# Designing an antibody Fv against an MmcQ-like protein

Target, an MmcQ-like protein from Bacteroidota: MDLCERLPYAEECFPFNEETLVYKIGGKMFALIPLEKNGIIILKHSSESIEELKESHHGISEPAYLSKNHWIQVNTKRHGLHRHIKDWVEMSYNLVVAGLPKKEQQKYLA

Starting Fv, with heavy and light chains each numbered sequentially: VH: QVQLQESGPGLVAPSQSLSITCTVSGFSLTVYAVNWVRQPPGKGLEWLGMIASFGSTYYNSALKSRLSISKDNSKSQVFLKMNSLHTDDTARYYCAREYHEALDYWGQGTTLTVSS VL: DIVLTQSPASLSASVGETVTITCRASGNVYGELAWYQQKQGKSPQLLVYSASNLLDGVPSRFSGSGSGTQYSLKINSLQPEDFGSYYCQHSYSDVTTFGGGTKLEIK

All structures and outcomes here are computed predictions, and none has been confirmed by experiment.

## Trial 1: heavy M50T + light E32Q

Heavy M50 grazes target R83 and H84, and light E32 rests against target H79. The pair of changes seems to do little to predicted binding, so the starting design remains the running best. Heavy T50 hydrogen-bonds to target R83, and light Q32 shifts to target G80. Light D94 loses its bonds to target H82, which may cancel any gain.

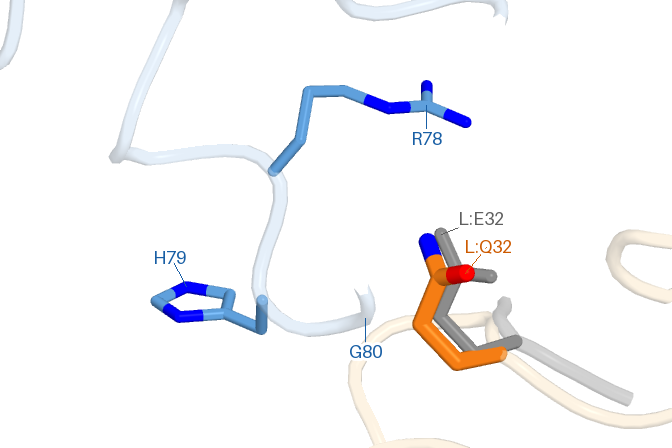
Light E32Q beside target R78, H79 and G80, with the old side chain gray, the new one orange and target residues blue. Only one of the repeated predictions is pictured each time, with dashes for its possible hydrogen bonds; the discussion ignores those that don't recur across predictions.

## Trial 2: heavy Y58D + light Y30F

Heavy Y58 lies against target R83, while light Y30 only brushes target H79. In terms of predicted binding, this is a large step backward from the running best. No reliable pose emerges, so contacts cannot explain the result, though losing the ring beside the arginine is a plausible cost.

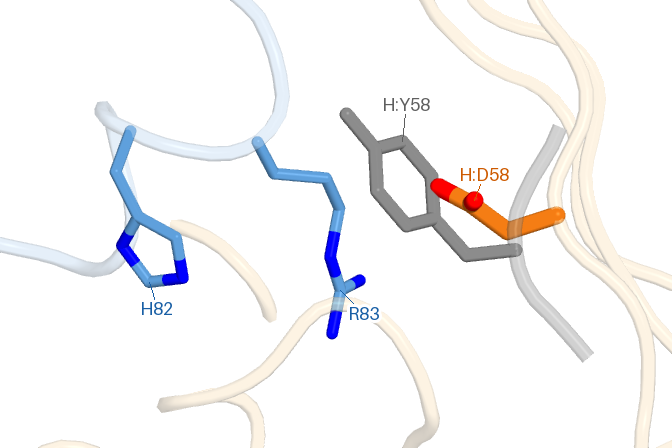
Heavy Y58D with target H82 and R83.

## Trial 3: light E32S + light S93R

Light E32 contacts target H79, and light S93 skims target H82 and R83 in the same loop. The variant's modelled affinity sinks below the running best. Light S32 hardly reaches target G80, and light R93 makes a backbone hydrogen bond to target R83. Removing an acid and adding a base probably suits this arginine-bearing loop poorly.

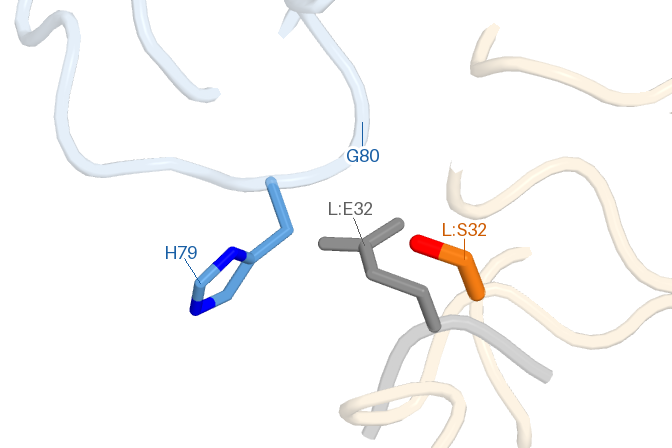
Light E32S near target H79 and G80.

## Trial 4: heavy Y58W + heavy H100N

Heavy Y58 leans on target R83. Heavy H100, in CDR-H3, lies along target S56 to H58 and bonds to the backbone of target E55, S56 and H58. Predicted verdict for this variant: improved binder, and the new running best.

Heavy W58 keeps the packing and adds a hydrogen bond to the target R83 backbone, which may account for the gain. Heavy N100 retains the bonds to target S56 and H58 with a smaller side chain. Either change could be responsible.

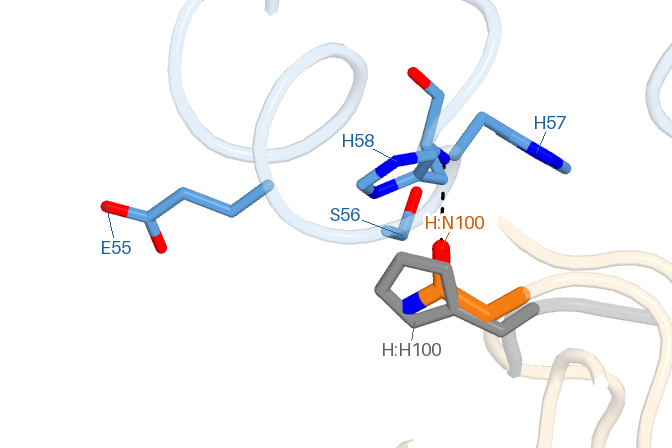
Heavy H100N alongside target E55, S56, H57 and H58.

## Trial 5: heavy S53K + heavy W58D

Heavy S53 sits at the fringe of target D87, W88 and M91, and heavy W58 holds target R83. The variant is predicted to leave the Fv far less able to bind. Its pose is too uncertain to read. Both variants with aspartate at heavy 58 fall sharply, suggesting that opposite charge cannot replace aromatic packing there.

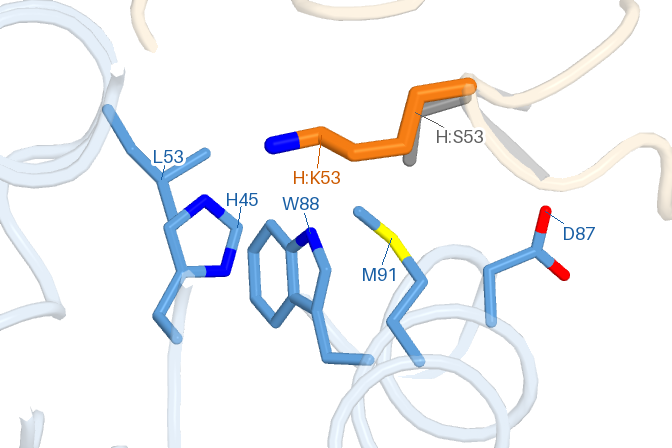
Heavy S53K laid onto the earlier design's pose, with target H45, L53, D87, W88 and M91.

## Trial 6: heavy Y32W + heavy A52G

Heavy Y32 hydrogen-bonds to target E52 and covers it and S56 on one helix. Heavy A52 touches target D87. Basically, Y32W + A52G pushes predicted binding upward, and both changes are carried forward.

Heavy W32 keeps the bond and extends over target E55. Heavy G52 nearly loses touch with target D87, but neighboring heavy S53 gains a backbone bond to it. Wider coverage of the helix, a resettled CDR-H2 or both could explain the improvement.

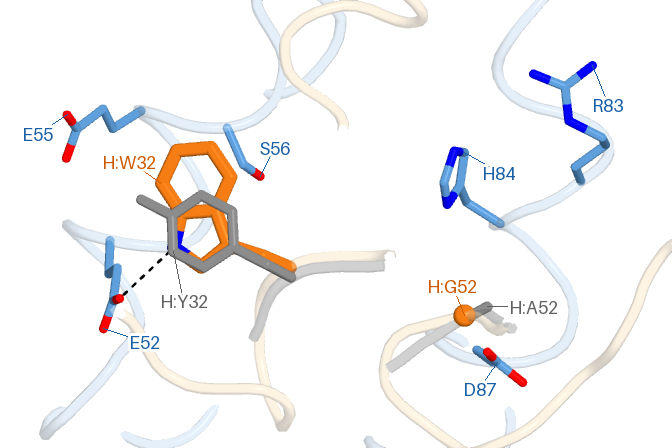
Heavy Y32W + heavy A52G with target E52, E55, S56, R83, H84 and D87.

## Trial 7: heavy N100Y + light D94Y

Heavy N100 now hydrogen-bonds to target S56, H58 and R78, and light D94 to target H82. The double change seems to hurt predicted binding. Both tyrosines pack against the target, but of those bonds only the backbone link to target S56 survives. Bulk appears a poor substitute for polar pairing.

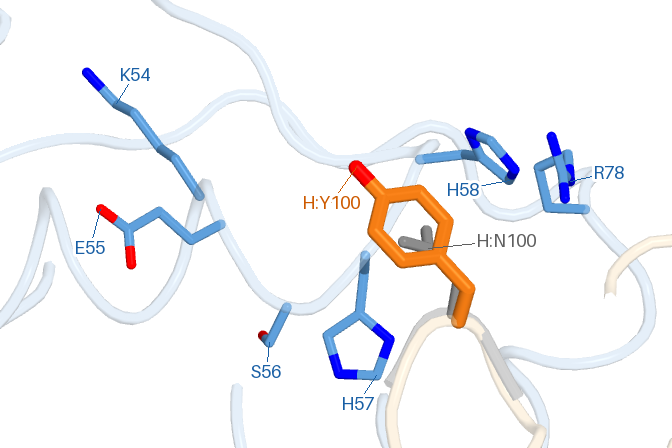
Heavy N100Y with target K54 through H58 and R78.

## Trial 8: heavy G52R + light S50G

Heavy G52 scarcely meets target D87, and light S50 hydrogen-bonds to target R78. For computed binding, this is a long step back from the running best. Heavy R52 presses against the like-charged target R83, and light G50 makes no lasting contact. Repulsion may displace CDR-H2, since heavy S53 and F54 lose their backbone bonds to target D87.

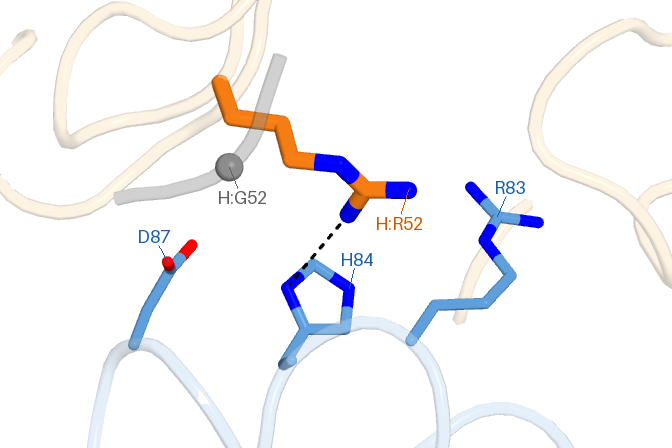
Heavy G52R beside target R83, H84 and D87.

## Trial 9: heavy S53V + heavy F54R

Both old residues make backbone bonds to target D87, and heavy F54 spreads across target D87, E90, M91 and N94. This variant's expected affinity falls below the running best. Heavy V53 adds packing, and heavy R54 forms a salt bridge with target E90. Bonds lost elsewhere, by heavy S28, S56 and N100, may outweigh these additions.

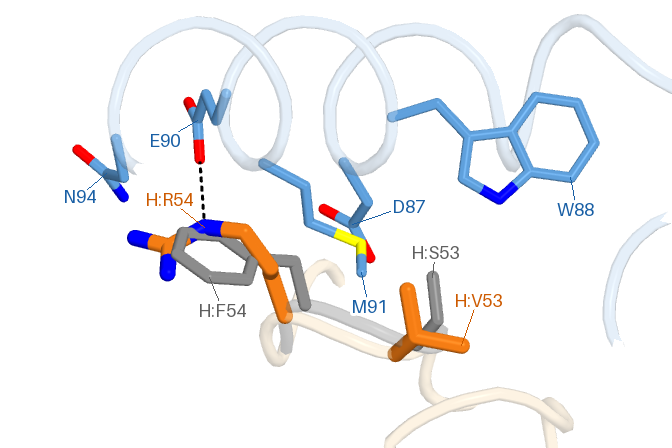
Heavy S53V + heavy F54R with target D87, W88, E90, M91 and N94.

## Trial 10: heavy F54K + light D94E

Heavy F54 covers the target surface around D87 and M91, and light D94 bonds twice to target H82. Computed verdict: equivalent binder, so the running best stands. Heavy K54 still lies against target D87 and M91, while light E94 merely touches target H82. New bonds from light E32 to the backbone of target H79 and G80 may compensate.

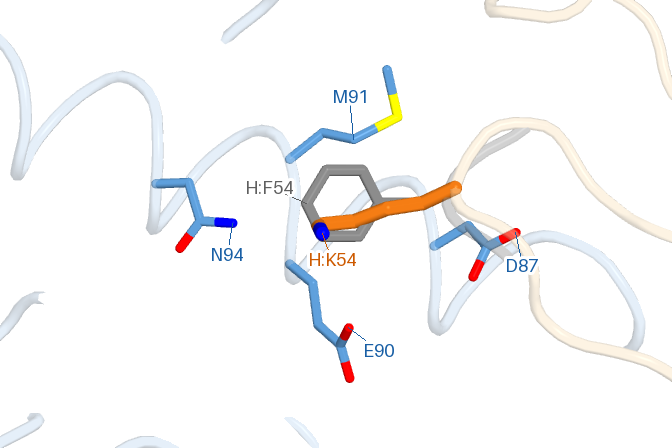
Heavy F54K against target D87, E90, M91 and N94.

## Trial 11: heavy V31K + heavy F54N

Heavy V31 rests on target E52 and L53, and heavy F54 reaches from target D87 to N94. The variant is expected to leave the Fv less able to bind. Heavy K31 forms a salt bridge with target E52, and heavy N54 hydrogen-bonds to target E90. These polar links apparently fail to repay the lost nonpolar packing.

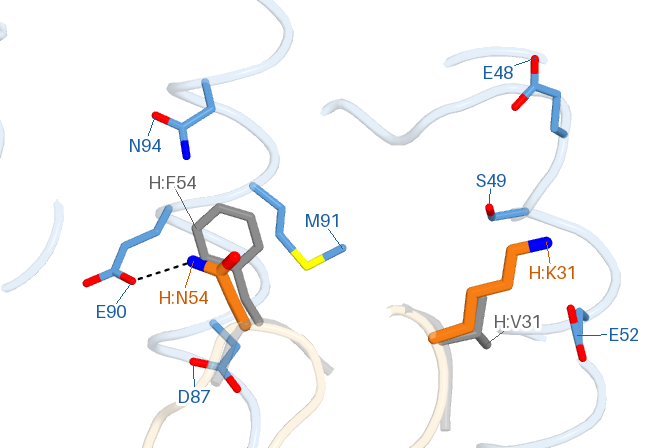
Heavy V31K + heavy F54N with target residues including S49, E52, D87, E90 and M91.

## Trial 12: heavy S53G + light Y92Q

Heavy S53 has a backbone bond to target D87, and light Y92 sits against target H79. In short, the pair pushes modelled binding downward. Light Q92 gains a backbone bond to target H82, but heavy G53 disengages and heavy F54 loses its bond to target D87. Consecutive glycines may leave CDR-H2 too flexible.

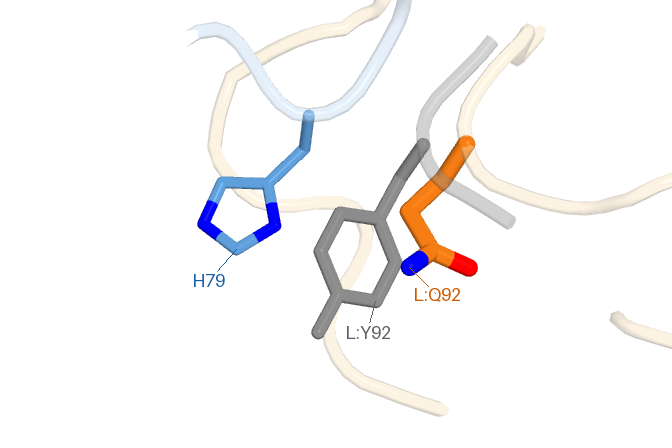
Light Y92Q beside target H79.

## Trial 13: heavy G52N + light Y92V

Heavy G52 offers target D87 almost no contact, while light Y92 meets target H79. The changes seem to help predicted binding, and this variant becomes the running best.

Heavy N52 hydrogen-bonds to both target D87 and the target R83 backbone. A neutral amide plausibly suits this spot between opposite charges. Light V92 keeps the contact with target H79 using less bulk, and light E32 gains contact with target R78. The two contributions cannot be separated.

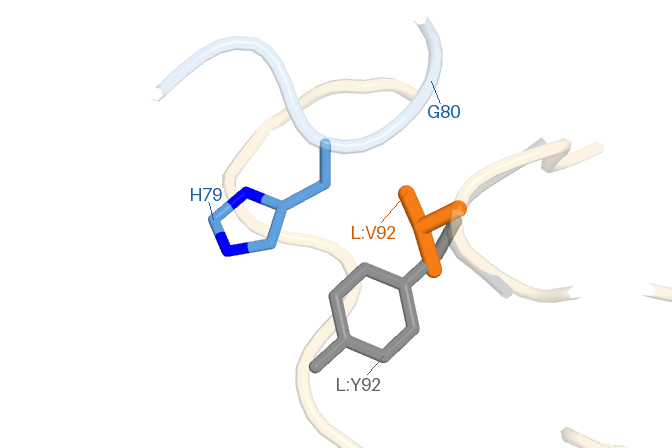
Light Y92V with target H79 and G80.

## Trial 14: heavy S56E + light E32R

Heavy S56 hydrogen-bonds to target D87. Light E32 lies against target R78 and bonds to the backbone of target H79 and G80. In predicted binding, this is a major retreat from the running best. Heavy E56 puts an acid beside target D87, and light R32 trades the old contacts for a bond to target H82. Both new charges probably conflict with their surroundings.

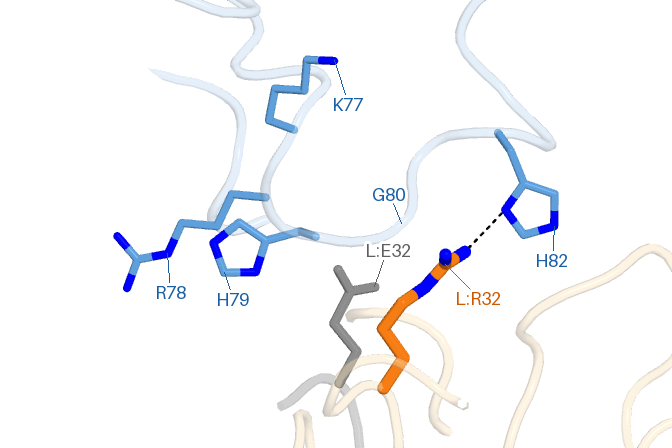
Light E32R with target K77, R78, H79, G80 and H82.

## Trial 15: heavy W32D + heavy E101G

Heavy W32 covers target E52, E55 and S56. Heavy E101 hydrogen-bonds to target H57 and forms a salt bridge with target R78. The variant's computed affinity drops far below the running best. Heavy D32 bonds to target S56 but sits near the like-charged target E52, and heavy G101 holds nothing steadily. Two anchors are likely lost at once.

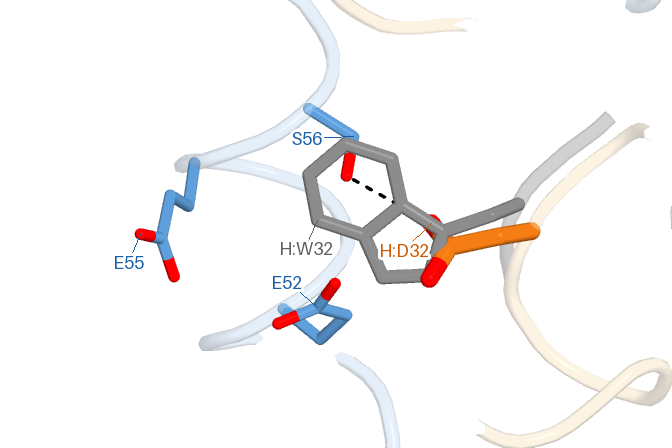
Heavy W32D facing target E52, E55 and S56.

## Trial 16: heavy W32Y + light V92F

Heavy W32 spans target E52, E55 and S56, and light V92 touches target H79. Modelled verdict: impaired binder. Heavy Y32 keeps the bond to target E52 but misses E55, while light F92 still meets target H79. Heavy S28 and V31 also lose contacts, so a looser hold on the helix may be the cause.

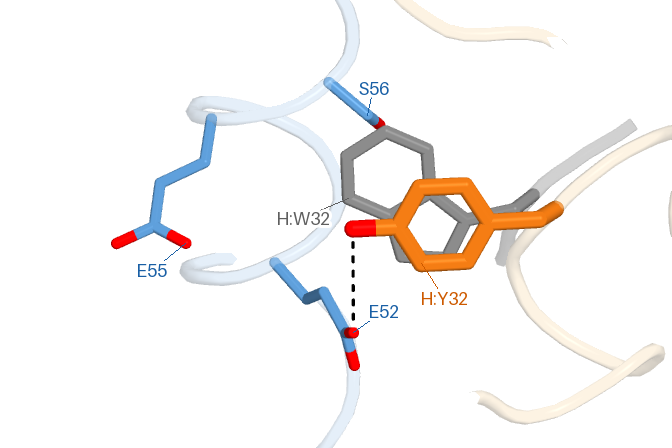
Heavy W32Y with target E52, E55 and S56.

## Trial 17: heavy V31Y + light S50W

Heavy V31 nestles against target S49, E52 and L53, and light S50 bonds to target R78. The variant is predicted to leave the Fv about as able to bind, and it is not kept. Heavy Y31 touches target S49 and E52, while light W50 lies on target H58 and R78. New packing seems to balance the lost contacts.

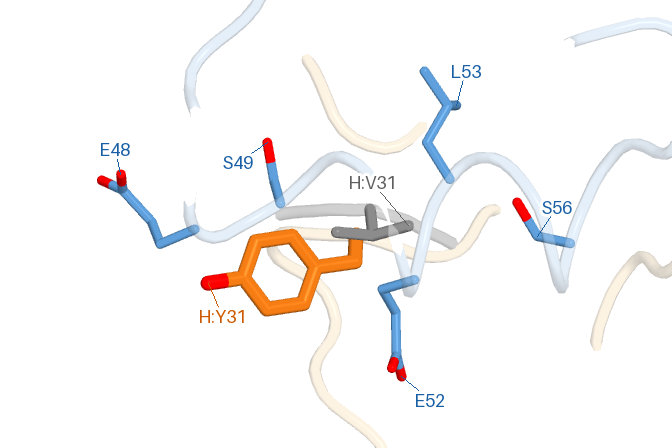
Heavy V31Y near target E48, S49, E52, L53 and S56.

## Trial 18: light Y30H + light V92L

Light Y30 and V92 both contact target H79. Overall, Y30H + V92L pushes predicted binding downward. Both replacements keep that contact, and light L92 adds a backbone bond to target H82. However, light E32 loses its hold on target H79, perhaps because its altered neighbors shift it.

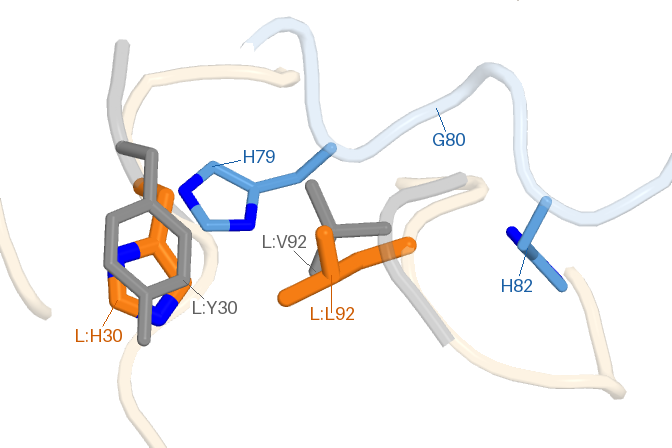
Light Y30H + light V92L around target H79, G80 and H82.

## What this target wants from a binder

The overall best comes from trial 13 and is predicted to bind far better than the start, with a confidently modelled interface. It carries heavy Y32W + A52N + Y58W + H100N and light Y92V.

Final sequence: VH: QVQLQESGPGLVAPSQSLSITCTVSGFSLTVWAVNWVRQPPGKGLEWLGMINSFGSTWYNSALKSRLSISKDNSKSQVFLKMNSLHTDDTARYYCAREYNEALDYWGQGTTLTVSS VL: DIVLTQSPASLSASVGETVTITCRASGNVYGELAWYQQKQGKSPQLLVYSASNLLDGVPSRFSGSGSGTQYSLKINSLQPEDFGSYYCQHSVSDVTTFGGGTKLEIK

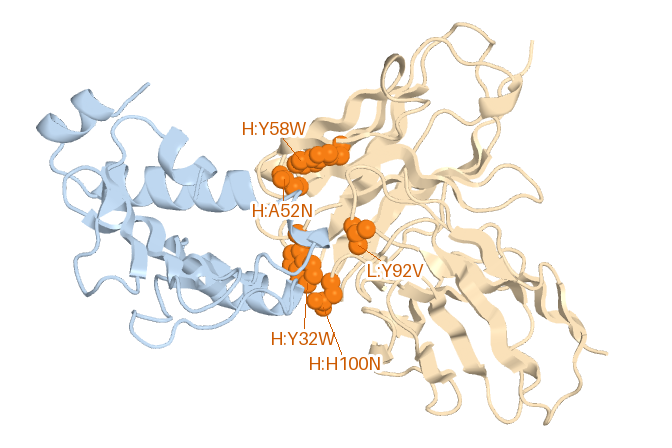
The whole final complex, with the target pale blue, the binder pale orange and side chains that differ from the start as orange spheres.

Every trial pairs two changes, so preferences at single positions are inferences. The predictions favor broad aromatic side chains at two places: heavy W32 across target E52, E55 and S56, and heavy W58 against target R83. Heavy V31 and F54 add packing, although variants with tyrosine and lysine there, respectively, hold level.

They also favor compact, neutral hydrogen-bonding residues: heavy N52 and S56 at target D87, and heavy N100 along the backbone of target S56 and H58. The target loop from R78 to H82 appears to suit acids at heavy 101, light 32 and light 94, with a small valine at light 92 beside target H79.

The predictions disfavor acids next to target E52 or D87, arginine facing the target loop that bears R78 and R83, and aspartate at heavy 58. They also disfavor glycine in place of a residue that bonds to the target. A new salt bridge is no assurance of better predicted binding when existing packing or hydrogen bonds are lost with it.